A surface that mixes charged groups, nonpolar side chains and exposed backbone asks a binder to displace water while satisfying several kinds of chemistry at once. Such a site, built from helices and loops, lies on a creatininase family protein from Candidatus Altarchaeota, and the binder here is a nanobody. Every structure and outcome described is computed, and none rests on a binding measurement.

Target sequence: MDYVFFSVGSFEQHGPHLPYETDSLIADAVAKKVAKKIKAKVGGSIDVGVSTEHMDFPGTKTLSVGEFKKKITKTLDETPSAFFVNAHGGNNRVLDELRVPHVNLTRFFKPYDHAGEIETSIMLYINPRLVKKEGIRKHKFSWPDKPGWRMKDYSESGVLGDPTKADEKKGREYLQILVDKTIDTIRDGSIL

Starting nanobody: QVQLVESGGGLVQAGGSLRLSCAASGLKLSSKTTGWFRQAPGKEREFVAAIDFKGDIGYADSVKGRFTISRDNSKNTQYLQMNSLKPEDTAVYYCAAGYNMRYAKSGYYVYWGQGTQVTVSS

Here is the predicted structure of the unmutated complex.
Amino acid sequence: MDYVFFSVGSFEQHGPHLPYETDSLIADAVAKKVAKKIKAKVGGSIDVGVSTEHMDFPGTKTLSVGEFKKKITKTLDETPSAFFVNAHGGNNRVLDELRVPHVNLTRFFKPYDHAGEIETSIMLYINPRLVKKEGIRKHKFSWPDKPGWRMKDYSESGVLGDPTKADEKKGREYLQILVDKTIDTIRDGSIL
Amino acid sequence: QVQLVESGGGLVQAGGSLRLSCAASGLKLSSKTTGWFRQAPGKEREFVAAIDFKGDIGYADSVKGRFTISRDNSKNTQYLQMNSLKPEDTAVYYCAAGYNMRYAKSGYYVYWGQGTQVTVSS
């Protein structure tokens, strides 16, 4: 495999218990494990994405769609063999439309949560000291069901899911699923 | 804004030759996978030829030995030399560019020209 892996994430709220960098950290962990397993290189990261659905929450940063596209295409101009490992749902459609080599990790679970059991478990495994355990609680939420949705309309806390169900062992298992699904995507040629 | 503009199409007798050009703006072809597709009336768009971003070249079996793809990086233009033309080569020919190493399917490409008509009379 000639790919050079780039992690793609975000800088957005993840409830009271996870850092703003959660997506970027998960994408980086997957990219590094995939690269090691197939003897490929890691080239870098894109740590701010399209996070318009989270902009009602303090501290969230976003790129416009155009700015994000430009970062992706500039990376490919410099590294034509780039492969993007994306952990942020808001980036999914943009990467699909660019038809660049990528995976959208959030599509490997149905549903993929936001600072719930899945993401909290992965973070407990890869970076446990960044998880504020005292902030782990159940949250009232509903699943978004429309394009253009805003997180505050579905979750006052910004959490989608139940982080009280998270644990480190699940985190290891979930991370391995993301790694294995990424490798499968590369090998079977489903890079669209 | 990216544009791909084809030229060089037209009417030609069977056995004749045409050279298609595709001039690009807003996109550097030398670092991309670029190719030619064609679509005959009532048929699906089909792969003809491509050069990937490493410079490796592929052809559809139906055109091997008759068609030659090339790029001139200084002019940011790709070409399709079409020799020994047959009536079944009649189609609209499209220039395409994308970021994927793979090249033989239209779904790998994100930028498309408007197409140029090639008509081969018997």

Residues are numbered sequentially along each chain, not by an antibody scheme. Each candidate is compared with the parent sequence, the best design up to that point.

S31D+Y99M+V110M gives a large predicted loss. In the parent sequence, Y99 of CDR3 lies against target T73, L76 and V100, and binder V110 against target L98 and R99, while S31 of CDR1 grazes target D77 and P80. The candidate has no reliable modelled pose. Flexible methionines may fit these surfaces poorly, and the aspartate may repel D77.

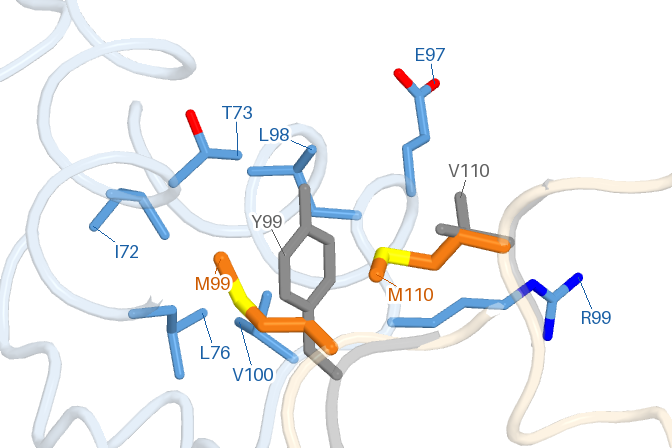
Y99M+V110M is overlaid on the parent pose near target T73, L76, L98 and R99, with old side chains gray, new ones orange and target residues blue. Only one of the repeated predictions is pictured each time, with dashes for its possible hydrogen bonds; the discussion ignores those that don't recur across predictions.

F53K+Y108W+V110Y also brings a large predicted loss. It removes the CDR2 ring that covers target P80 and S81 and enlarges the CDR3 side chains beside target L192 and L98. No dependable pose emerges, so lost packing and crowding remain conjectures.

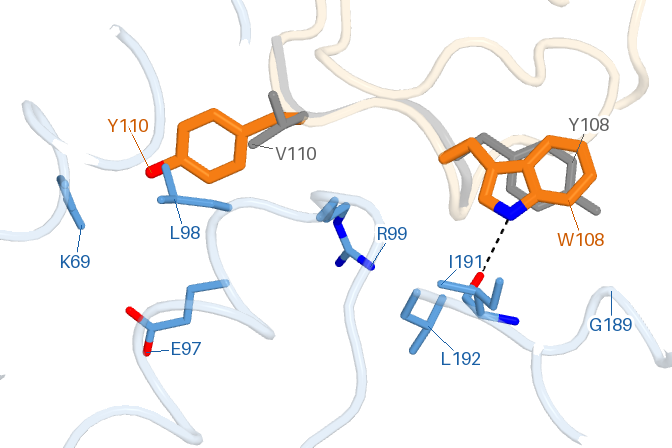
V110Y and Y108W are shown with target L98, R99, I191 and L192.

With S31G+K32L+Y108V, the predicted loss is large. Leucine cannot keep the salt bridge from CDR1 residue K32 to target D77, and valine has less reach than tyrosine toward target L192. Glycine may also loosen CDR1, but the complex is too uncertain to tell.

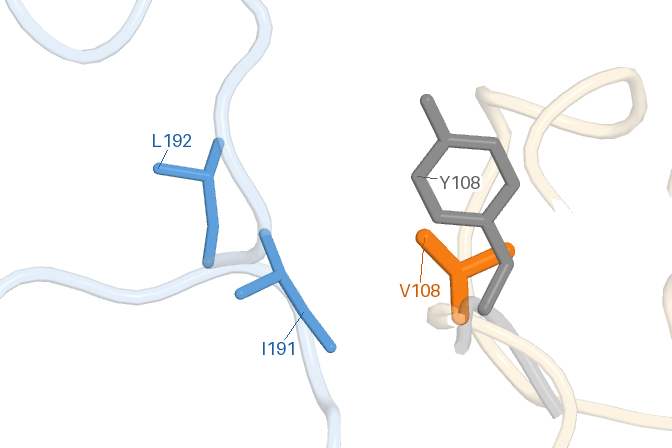
Y108V is shown beside target I191 and L192.

Y99A+M101K produces a large predicted loss. Alanine deletes the ring resting on target T73, L76 and V100, while lysine puts a charge where binder M101 only brushes target D2 and Y3. The missing ring is a plausible cause, though no trustworthy pose confirms it.

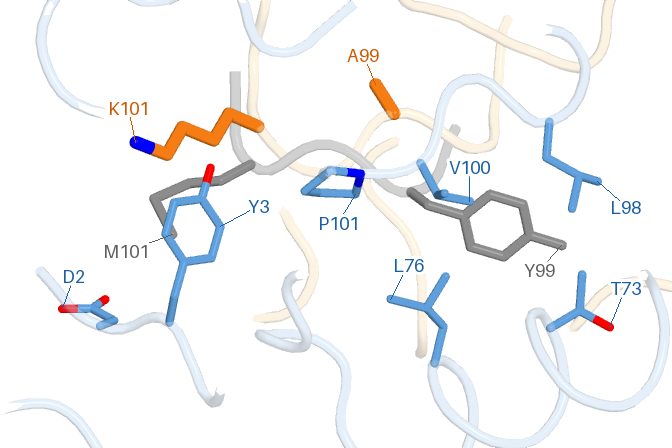
Y99A+M101K is overlaid on the parent pose near target D2, Y3, T73 and L76.

N100H+G107E produces a predicted gain. In CDR3, N100 makes only glancing contact, whereas H100 settles against target P101 and I191, and binder M101 now packs against target Y3. The flat imidazole may suit these nonpolar neighbours better than an amide does. E107 retains the backbone hydrogen bond that glycine makes to target R99. Both mutations enter the parent sequence, their separate effects unknown.

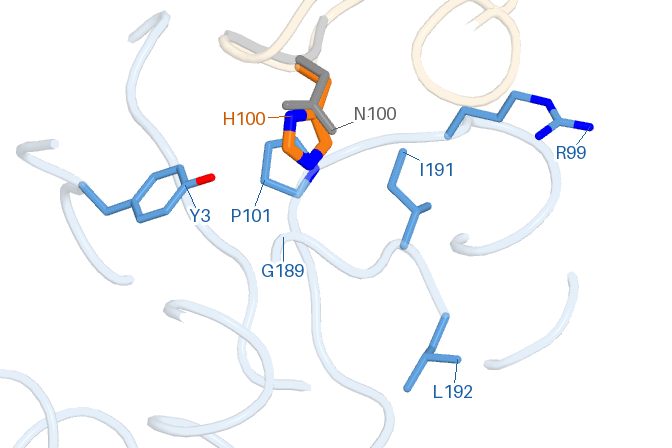
N100H is shown among target Y3, P101, I191 and L192.

For H100G+M101A+V110H, the result is a large predicted loss. The candidate strips away the ring on target P101 and I191, shortens the methionine lying on target M1, Y3 and S81, and places a polar ring by target L98. So much forfeited packing could explain why it cannot be placed reliably.

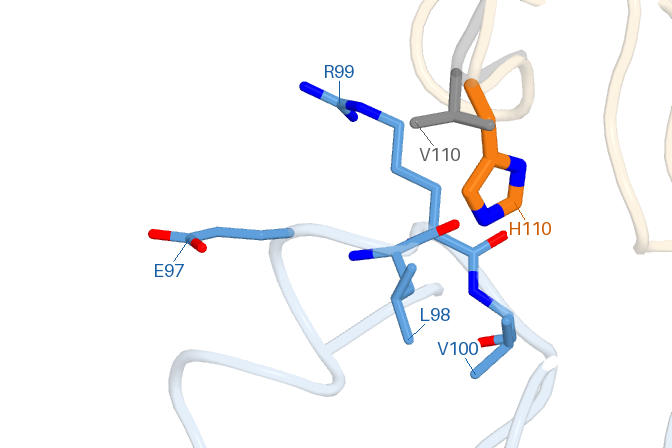
V110H is overlaid on the parent pose beside target E97, L98, R99 and V100.

H100A+Y109E likewise leads to a large predicted loss. The histidine ring is again removed, and an acid replaces binder Y109, which only skims target R99. Repulsion from nearby target E97 is conceivable, but the binding geometry is unresolved.

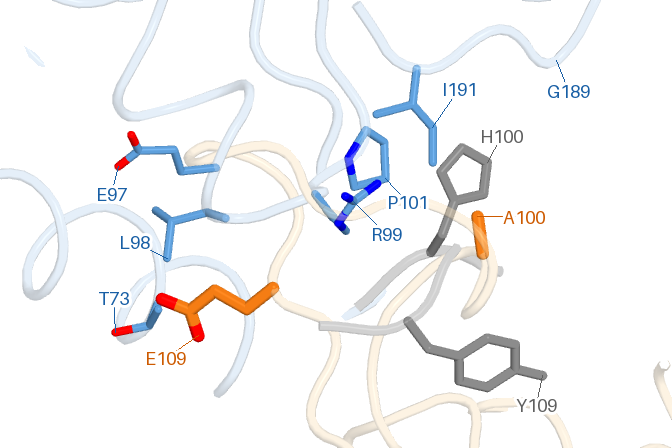
H100A+Y109E is overlaid on the parent pose near target E97, R99, P101 and I191.

T34L+D56N yields a predicted gain. Neither position, in CDR1 and CDR2 respectively, touches the target consistently before or after, so direct contacts do not explain it. Binder S31 now rests on target P80, perhaps through a shift in loop shape. Both mutations are carried forward.

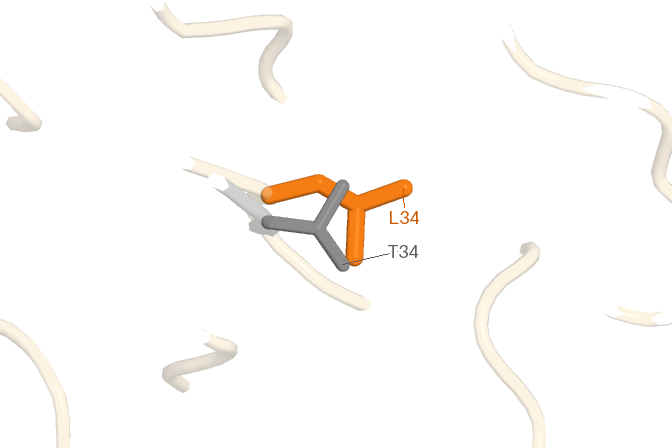
T34L is shown with no target residue close enough to draw.

D52N+M101R yields a predicted loss. Position 52 in CDR2 makes no lasting contact in either form. Binder M101 packs against target M1 and Y3; arginine keeps Y3 and forms a salt bridge with target D2. Meanwhile, binder S31 leaves target P80, H100 leaves target L192, and R102 loses its hydrogen bond to the target I186 backbone. The new ion pair apparently does not repay these costs.

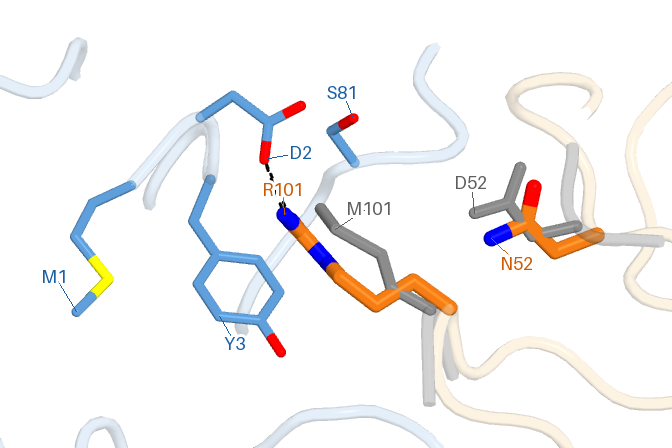
M101R and D52N are shown with target M1, D2, Y3 and S81.

F53Y+M101R also registers a predicted loss. Tyrosine covers target P80 and S81 as phenylalanine does. Arginine again pairs with target D2, and the same contacts of binder H100 and R102 disappear. This recurrence suggests that arginine displaces its CDR3 neighbours, although it is never tested alone.

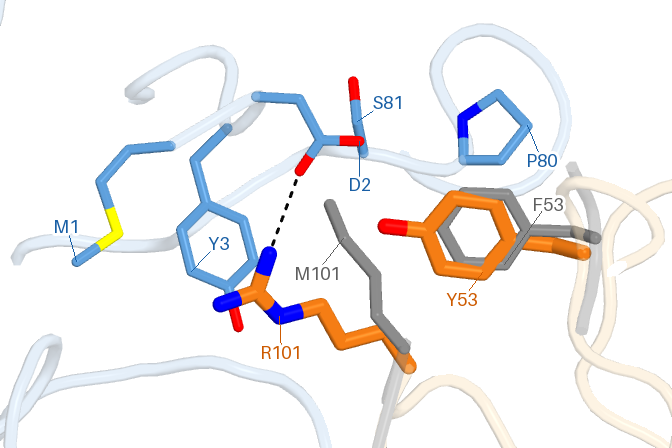
F53Y+M101R is shown with target D2, Y3, P80 and S81.

For F53Y+M101R+V110L, the predicted loss is large. Binder Y53 preserves the ring's contacts, but R101 bridges to target D2 without packing on Y3, and L110 touches target L98 without valine's contact to R99. Binder S31 and H100 let go of target P80 and L192. Only V110L distinguishes this candidate from the preceding one, so leucine appears costly in this setting.

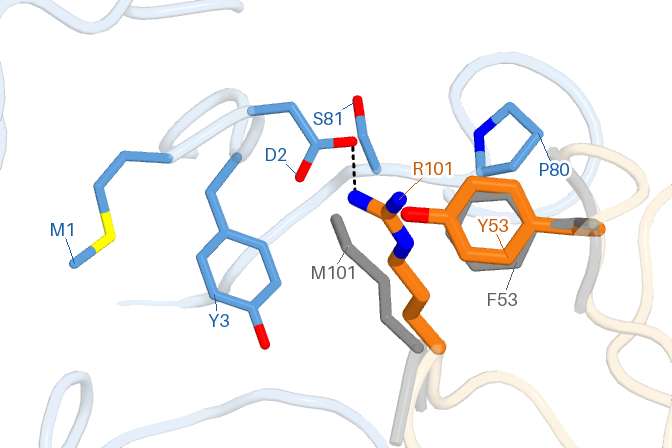
F53Y and M101R appear beside target M1, D2, Y3 and P80.

D52N+M101R+V110L incurs a large predicted loss. Binder R101 pairs with target D2 and both hydrogen-bonds to and packs against Y3, while binder Y103 and A104 reach target L192. Yet L110 again misses target R99, and binder S31 and H100 lose P80 and L192. Added contacts may signal a shifted loop rather than a better fit.

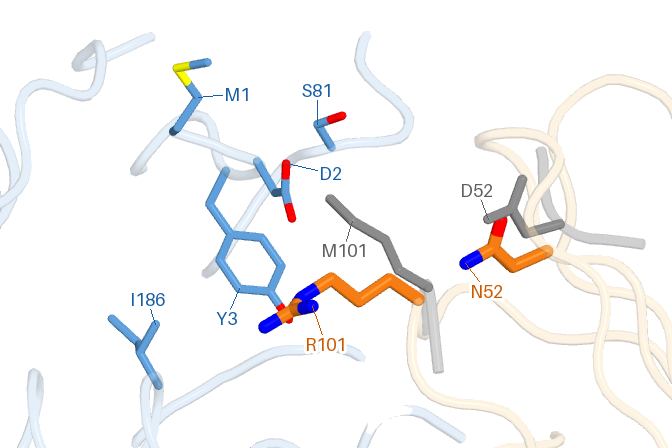
M101R and D52N appear with target D2, Y3, S81 and I186.

F53Y+V110D results in a large predicted loss. No credible pose remains. Because Y53 keeps its packing in other candidates, suspicion falls on the aspartate: burying a carboxylate against target L98 would be expensive, even with target R99 nearby.

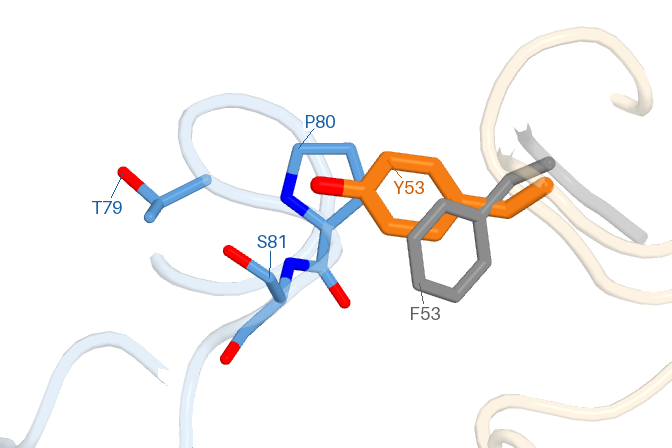
F53Y is overlaid on the parent pose beside target T79, P80 and S81.

I57T+Y109L+V110L shows a large predicted loss. In the parent sequence, I57 of CDR2 has no stable target contact, Y109 lightly meets target R99, and V110 lies on target L98 and R99. The candidate's placement is uncertain, and these contacts do not reveal which mutation matters.

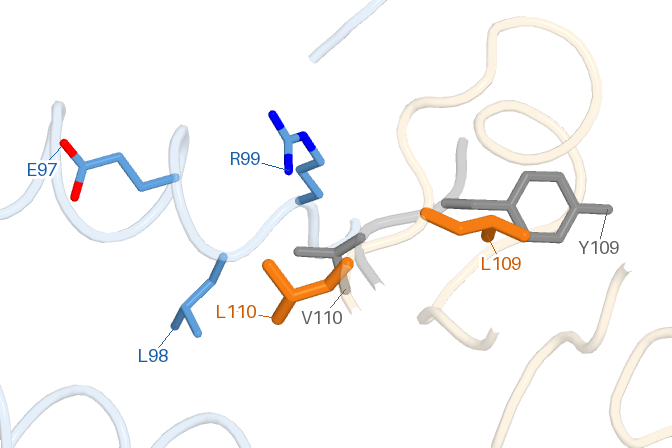
V110L and Y109L are shown with target E97, L98 and R99.

S31T+D52N+V110L shows a predicted gain. Binder T31 keeps the contact with target P80, N52 still has no steady partner, and L110 here covers both target L98 and R99. The backbone hydrogen bond to R99 passes from binder E107 to Y109. Leucine's fit thus seems to depend on context, since D52N+V110L fares very differently with T31 and M101 than with S31 and R101. All three mutations join the parent sequence.

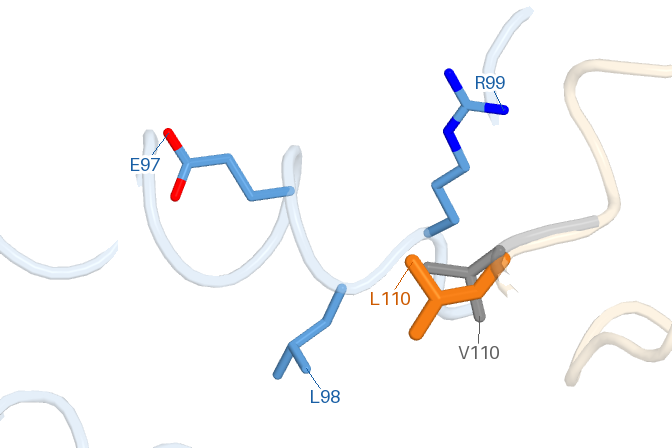
V110L is shown against target E97, L98 and R99.

F53L+Y108F causes a large predicted loss. Leucine keeps target P80 but gives up S81. Binder Y108 hydrogen-bonds to the target G189 backbone, whereas phenylalanine, lacking the hydroxyl, merely grazes target R99 and I191. The backbone bond from binder Y109 to R99 also goes. Either mutation could be responsible.

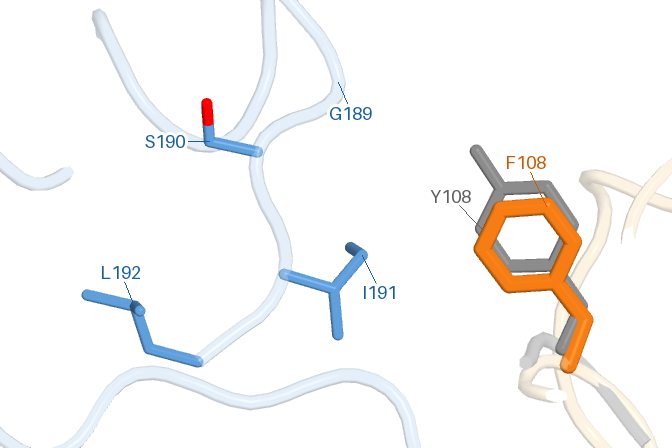
Y108F is shown near target G189, S190, I191 and L192.

With F53R+Y99F+L110A comes a large predicted loss. A charge replaces the ring on target P80 and S81, the tyrosine by target T73 loses its hydroxyl, and alanine offers little surface to target L98 and R99. Without a reliable pose, these effects cannot be weighed.

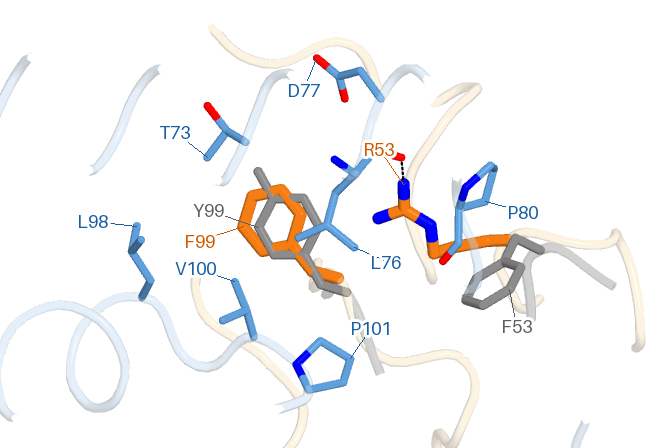
Y99F and F53R are shown with target T73, L76, P80 and V100.

The best design overall is S31T+T34L+D52N+D56N+N100H+G107E+V110L, a large predicted gain over the start, with a confidently modelled interface.

Final nanobody: QVQLVESGGGLVQAGGSLRLSCAASGLKLSTKTLGWFRQAPGKEREFVAAINFKGNIGYADSVKGRFTISRDNSKNTQYLQMNSLKPEDTAVYYCAAGYHMRYAKSEYYLYWGQGTQVTVSS

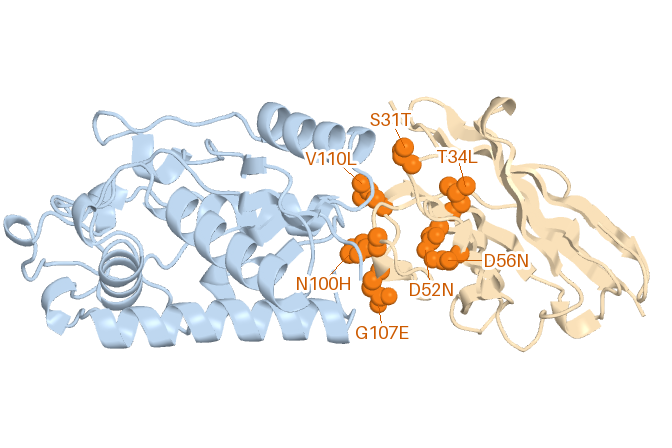
The final complex shows the target in pale blue, the binder in pale orange and the mutated side chains as orange spheres.

The predictions favor a binder that covers this target's nonpolar patches with rings and uncharged side chains. Naming the binder residue first, these are F53 on P80 and S81, T31 on P80, Y99 on T73, L76 and V100, H100 on V100 and P101, and M101 on Y3. Binder position 110 suits a branched aliphatic residue that reaches both target L98 and R99.

Polar contacts complete the favored interface. Binder K32 and K54 pair with target D77 and D2, while the target backbone takes hydrogen bonds from binder H100 at R99, R102 at I186 and R187, and Y108 at G189. Binder Y109 adds a backbone bond to target R99.

The predictions disfavor candidates that remove the rings at binder positions 53, 99 or 100, replace Y108, put a positive charge at 101 even when it reaches target D2, or make 110 polar or very small. Because the mutations come in groups, these preferences are firmer for combinations than for any single residue.